Q: What is the target, and where does the binder sit on it?

A: It is the plant Ran-binding protein RANBP1, or possibly one domain of it. The site spans several strands and adjoining loops, with aromatic and aliphatic side chains among charged ones. All structures and outcomes here are computer predictions, not measurements.

Q: The target sequence is: MADEDPREEQEAAPEDEDIGAQVATIVRLQEVAVVTGEEDEEAILDQNSKLYRFDKEENRWKERGVGTVRLLRHLVNGKVRLVMRQSKTFKICANHFVLETMTVQEHEGNDKSCVWHAADYADGEFKDEIFCLRFSSVENCRTFMEMFQEVAG

The starting minibinder, our first parent sequence, is: DDDDDDDFDADDPHFKRLLELAKKDPVVKKMLKQLKKFSKEYRKIVLENGPEMLISIIRTNAADQ

This is the structural model for those sequences.
């Protein structure tokens, strides 16, 4: 019986004791008018997923980030865009309109993945990209695809 | 053919607003140049979605870190 370490307490290694300093930092950033660009939008979908981009030169999918994908509806005109941020770095890995001309399709051989084309701005300029999202469940993938198609038209 | 105004309706109020912003913000100016690489149809659709969303896209990317 060599498994006598049952109590590796998982100190969920959160810097909880630094919350006070983090709160002060957040307040200071708010005082400087931190702008995220999402202030005039509301999230109509928010899901964890893994994002891939298709590399045309290498002819293969490459992982671009793991985090939260959001569909954001603009409060003034009701138009929707997609934003994805990496969970650990908060960096943008997808940022583009969701337009009536767009379609999302199931990725062949994987019910938890879907594919679409977009003119994406995440790299600081508009580029035609092919994206694939992989979800933890078929249900989450279906929900994303249904919402995407509904707002696209 | 290569005139920027031919690909956008000069009387379009959304286009006019974007031009004014581009005079003040080089990121908006660069974005307008990038949009010319897309089809006339795509550019028209983007403008009909409103310059507010374009501004939101730009600001989100600029605020990224």
């Amino acid at each position: 019986m060599a498994d006598e370490d049952p109590r590796e307490e998982q100190e969920a290694a959160p810097e909880d004791e630094d919350i006070g300093a983090q709160v002060a930092t957040i307040v200071r950033l708010q005082e400087v008018a931190v702008v995220t660009g999402e202030e005039d939008e509301e999230a109509i979908l928010d899901q964890n997923s893994k994002l891939y981009r298709f590399d045309k030169e290498e002819n293969r999918w490459k992982e671009r980030g793991v985090g939260t994908v959001r569909l954001l509806r603009h409060l003034v005109n009701g138009k929707v865009r997609l934003v994805m941020r990496q969970s650990k770095t908060f960096k943008i890995c997808a940022n583009h309109f969701v337009l009536e001309t767009m379609t999302v399709q199931e990725h062949e051989g994987n019910d938890k993945s879907c594919v679409w084309h977009a003119a994406d701005y995440a790299d600081g300029e508009f580029k035609d990209e092919i994206f694939c999202l992989r979800f933890s469940s078929v249900e989450n993938c279906r929900t994303f695809m249904e919402m995407f198609q509904e707002v696209a038209g | 053919d290569d005139d920027d105004d031919d690909d956008f309706d000069a009387d379009d109020p959304h286009f006019k607003r974007l031009l004014e912003l581009a005079k003040k913000d080089p990121v908006v100016k660069k974005m307008l140049k990038q949009l010319k690489k897309f089809s006339k149809e795509y550019r028209k659709i983007v403008l009909e979605n409103g310059p507010e969303m374009l501004i939101s896209i730009i600001r989100t990317n600029a605020a990224d870190q």

What happens in the first step, E48L/I57T/R59H/A63V?

A: Binder I57 lies against target H96, F97 and Y121, and A63 against target T36, while E48 and R59 only graze the surface. The variant scores below the parent sequence and has no reliable pose. Shrinking I57 may cost hydrophobic contact, but no mutation is tested alone.

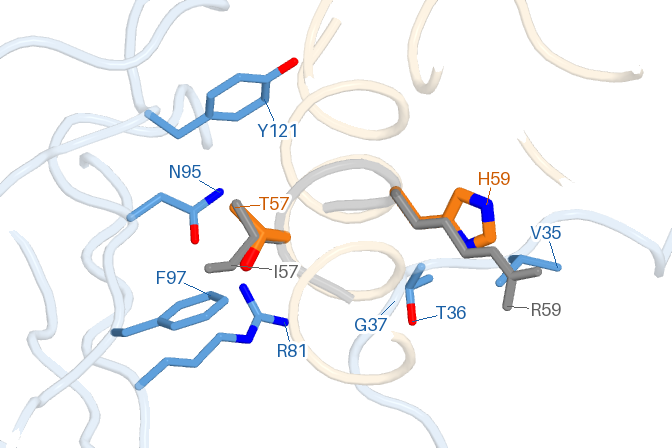
I57T and R59H near target T36, F97 and Y121, with old side chains gray, new ones orange and target residues blue. Throughout, dashed lines are the polar contacts of just the one model drawn; the text goes by what most predictions agree on, which may be fewer bonds.

Q: What about N49Q/L54K/N61Q/D64S?

A: N49 and L54 both touch target F97, N61 meets target Y121, and D64 meets target K91 and I92. This scores far below the parent sequence, and the binder cannot be placed with confidence. A charged lysine beside F97 is a plausible but unproven cause.

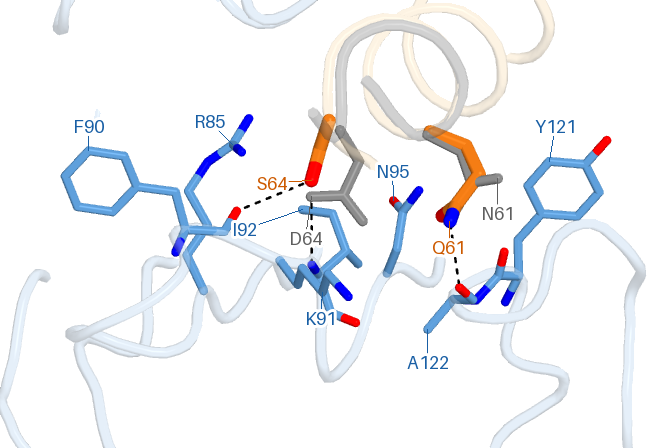
N61Q and D64S with target K91, I92 and Y121.

Q: And I45Q alone?

A: I45, in helix 3, rests on target L99. The mutant scores above the parent sequence and replaces it. Glutamine keeps that contact and reaches target T101 with a hydrogen bond, which probably suits this partly polar spot. Elsewhere, binder D64 gains a salt bridge to target R85.

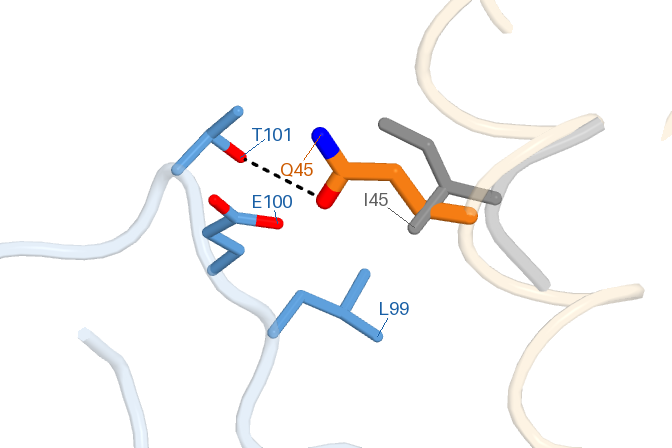
I45Q beside target L99 and T101.

Q: How does F38W/R59N do?

A: F38, in a binder loop, touches target A119 and F126, while R59 skims target T36 and G37. The pair scores below the parent sequence. Tryptophan extends to target K127 and D128, and asparagine stays peripheral, so the contacts do not explain the drop.

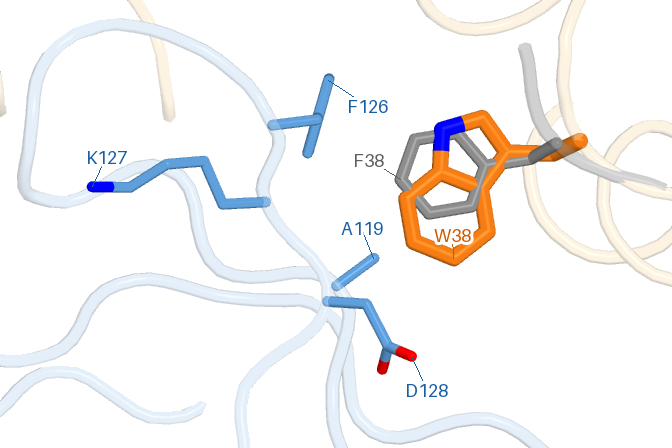
F38W with target A119, F126, K127 and D128.

Q: What does L54Q do?

A: L54, in helix 4, bridges target F97 and F126. Its replacement scores below the parent sequence. Glutamine retains only F97, suggesting that leucine's reach to F126 is useful in this background.

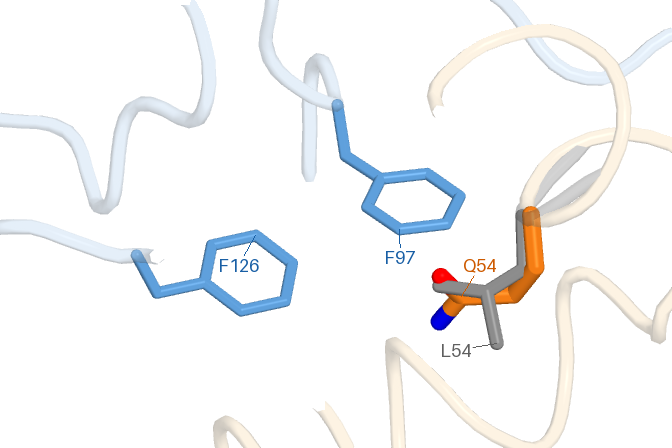
L54Q with target F97 and F126.

Q: Suppose the step is M31Y/Q34K/F38V/N49Y?

A: M31 touches target Y121 and F126, Q34 target E125, F38 target A119 and F126, and N49 target K79 and F97. Together the mutations score below the parent sequence. Binder Y49 adds target L99 and a hydrogen bond to the V98 backbone, and binder K34 bonds to the target G124 backbone. However, binder Y31 and L54 lose F126 and V38 loses A119, which may outweigh the gains.

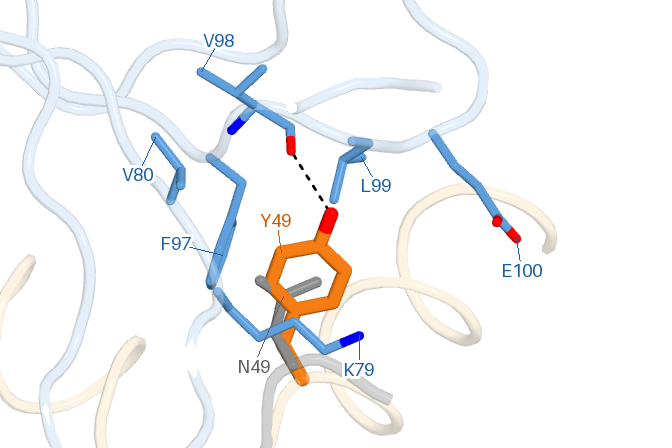
N49Y among target K79, F97, V98 and L99.

Q: What about L35Y?

A: L35, in helix 2, leans on target F126. With tyrosine, the design scores below the parent sequence. The new side chain finds no lasting contact, perhaps because its rigid ring cannot fit where leucine does.

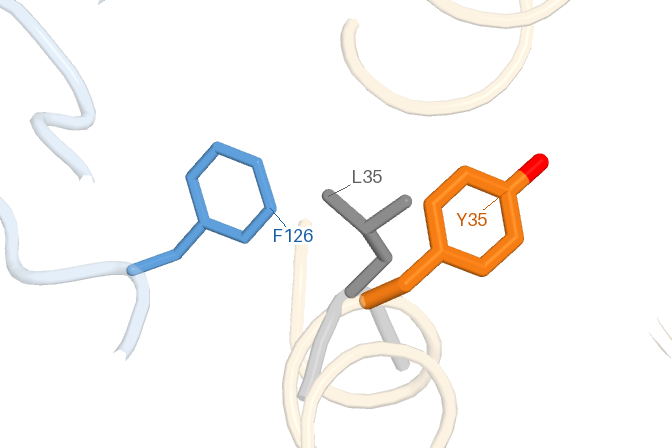
L35Y beside target F126.

Q: How does F38Y/N49M fare?

A: F38 sits against target A119 and F126. N49 touches target K79 and F97, with a backbone hydrogen bond to N77. This variant scores above the parent sequence and is carried forward. Tyrosine keeps the ring contacts and hydrogen-bonds to target D128, while methionine keeps asparagine's contacts and adds target L99. Either could account for the gain. Binder L54, meanwhile, no longer touches F126.

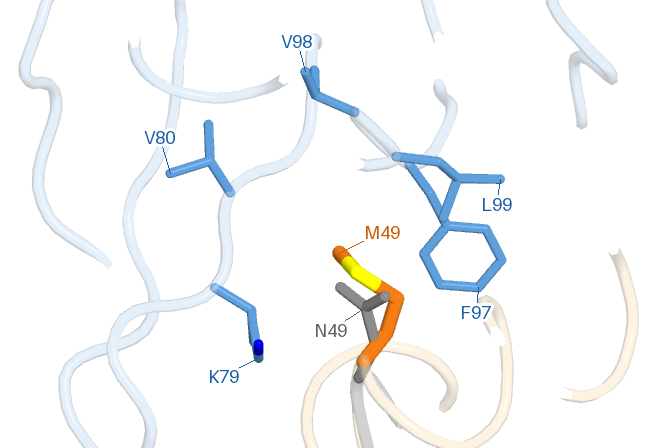
N49M with target K79, F97 and L99.

Q: And Q34M/A63K?

A: Q34 now touches target E125 and F126 and hydrogen-bonds to the F126 backbone, while A63 meets target T36. The result scores far below the parent sequence. Methionine keeps only E125, lysine has no stable partner, and binder S56 and D64 each lose a backbone hydrogen bond. Both mutations may therefore loosen the fit.

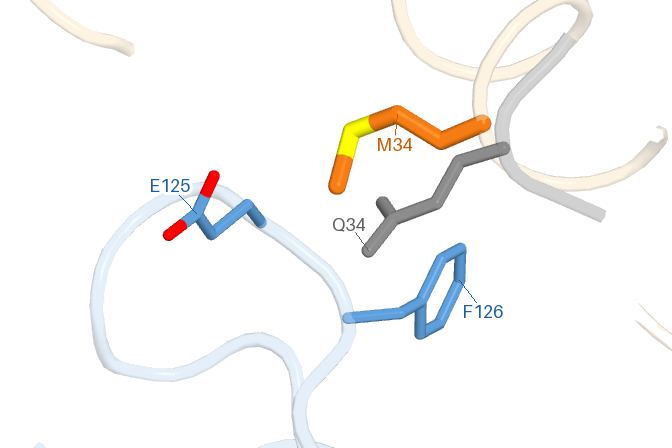
Q34M beside target E125 and F126.

Q: What comes of V46E?

A: V46, in helix 3, lies against target F97. The mutant scores far below the parent sequence. Glutamate makes no persistent target contact, probably because a carboxylate is costly to bury beside an aromatic ring.

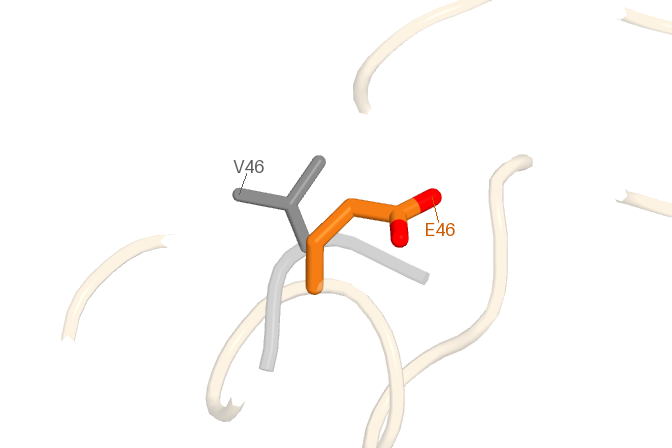
V46E, with the old binder overlaid on the new pose and no target residue near enough to draw.

Q: What about L21I/V27L/I57M/N61A?

A: L21 is off the interface, and V27 just brushes target Y121. I57 touches target N95, H96, F97 and Y121, and N61 hydrogen-bonds to the target backbone at Y121 and A122. The combination scores above the parent sequence and takes its place. Flexible M57 additionally reaches target F126, A61 still touches Y121 without the hydrogen bonds, and I21 and L27 make no regular target contact. Methionine's reach is a likely contributor, though it is not isolated.

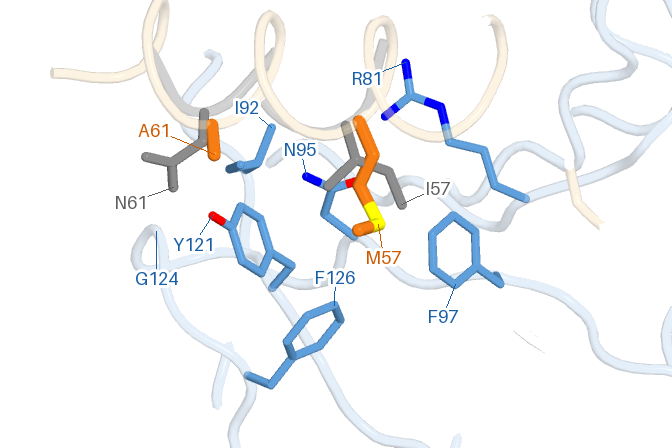
I57M and N61A with target N95, F97, Y121 and F126.

Q: How about M31I/M49F?

A: M31 contacts target Y121 and F126, and M49 target K79, F97 and L99. This step scores below the parent sequence. Both replacements keep those partners, but binder Q45 loses contact with target T101, and binder E52 with target H74. Stiffer side chains may nudge their neighbours away.

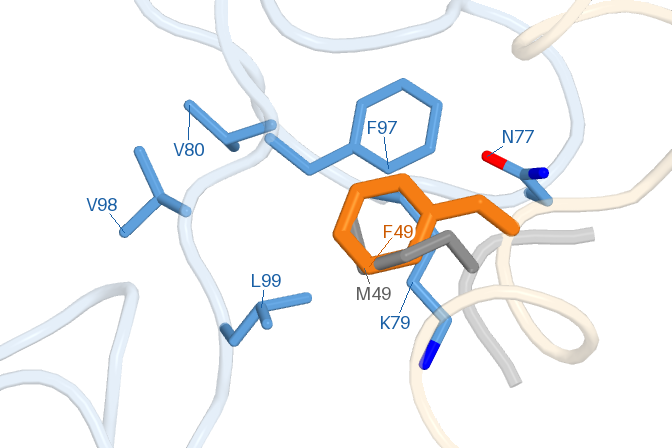
M49F with target K79, F97 and L99.

Q: What happens with M53A/A61L/D64L/Q65M?

A: M53 nestles among target H74, K79, V80, R81 and F97. A61 touches target Y121, D64 hydrogen-bonds to target K91 and I92, and Q65 is free. The design scores far below the parent sequence. Alanine keeps only H74 and F97, and L64 forfeits the hydrogen bonds. New contacts from L61 to target I92 and A122, and from M65 to target F90, apparently cannot compensate.

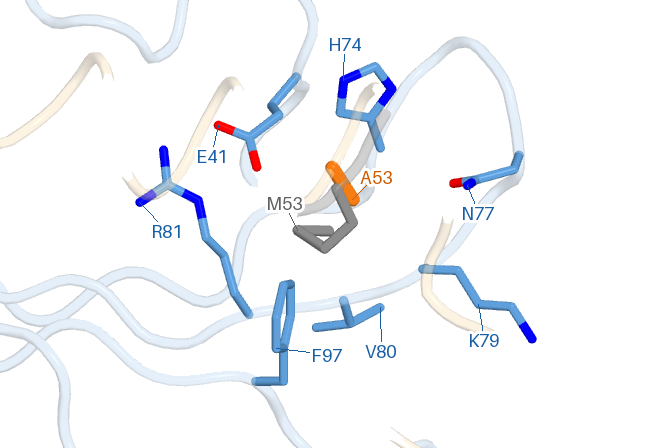
M53A among target H74, K79, V80, R81 and F97.

Q: And L54R/M57W?

A: L54 touches target F97, and M57 lies among target H96, F97, Y121 and F126. The pair scores far below the parent sequence, with no trustworthy pose. Charge at 54 or bulk at 57 could each disrupt this aromatic patch.

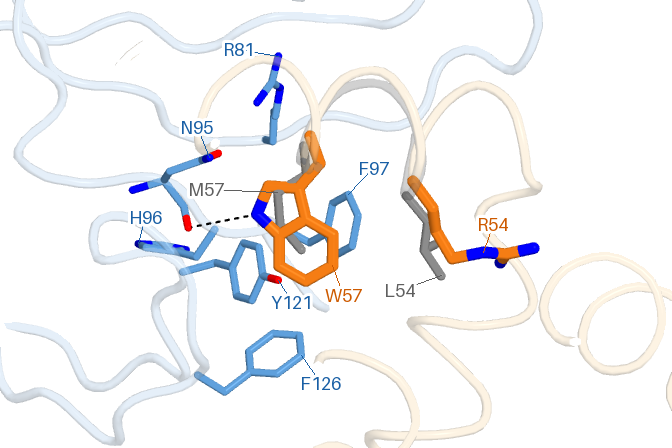
L54R and M57W near target H96, F97, Y121 and F126.

Q: What does E52W/S56R/T60E/D64F give?

A: All make hydrogen bonds to the target: E52 to H74, S56 to H74 and R81, T60 to T36 and R81, and D64 to K91 and I92. The variant scores below the parent sequence. Binder E60 forms a salt bridge with target R81, but binder R56 brings positive charge close to that same arginine. W52 and F64 make contact without hydrogen bonds. Repulsion and lost bonds may both contribute.

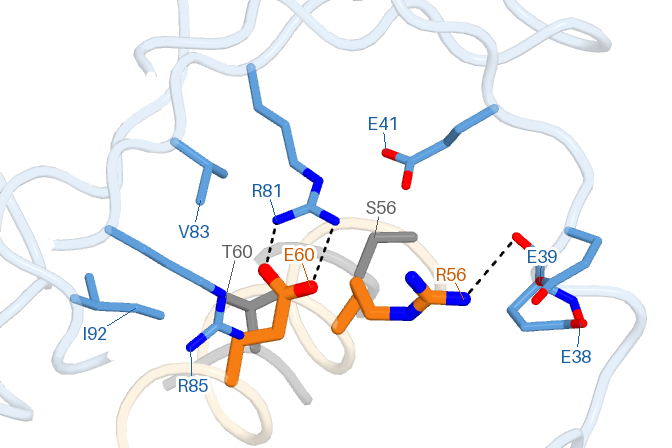
S56R and T60E near target E38, R81 and I92.

Q: What about L54Q/D64S?

A: L54 touches target F97, and D64 holds target K91 and I92. This scores about level with the parent sequence, which is retained. Glutamine keeps F97, and serine loses K91 but still bonds to the I92 backbone. L54Q may cost less than before because leucine has already lost target F126, though D64S could mask a penalty.

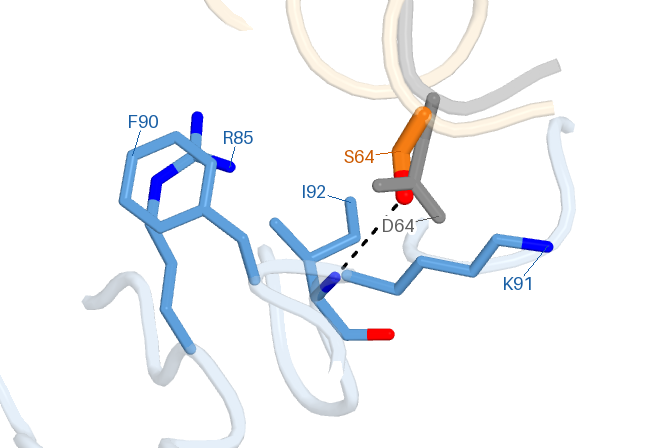
D64S beside target K91 and I92.

Q: Which design is best overall?

A: The one combining I45Q, F38Y/N49M and L21I/V27L/I57M/N61A. It scores far above the start, with a confidently predicted interface.

Its sequence is: DDDDDDDFDADDPHFKRLLEIAKKDPLVKKMLKQLKKYSKEYRKQVLEMGPEMLISMIRTAAADQ

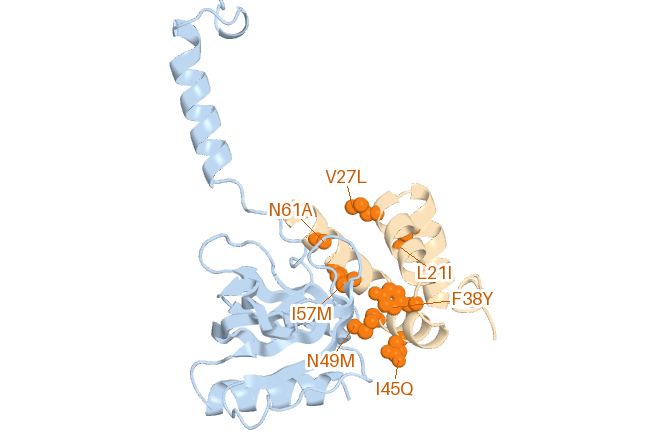
The final complex, with the target pale blue, the binder pale orange and side chains differing from the start as orange spheres.

Q: What does this target want from a binder?

A: The predictions favor hydrophobic cover over target F97, Y121 and F126, supplied by binder M31, L35, V46, M49, M53, M57 and I58. Leucine at 35 and valine at 46 each outdo the alternative tested alone. Methionine looks suitable at 49, 53 and 57, although that evidence comes from grouped mutations.

Around this core, they favor hydrogen bonds: binder Q45 to target T101, the best-isolated gain, along with binder Y38 to target D128 and binder Q34 to the target F126 backbone. Small polar side chains at binder 56 and 60 suit target H74, R81 and T36, and binder 64 appears to accept aspartate or serine against the target I92 backbone.

The predictions argue against glutamate at binder 46 and tyrosine at 35. Less certainly, they disfavor positive charge at 54 or 56, alanine at 53, and large rings at 49 or 57.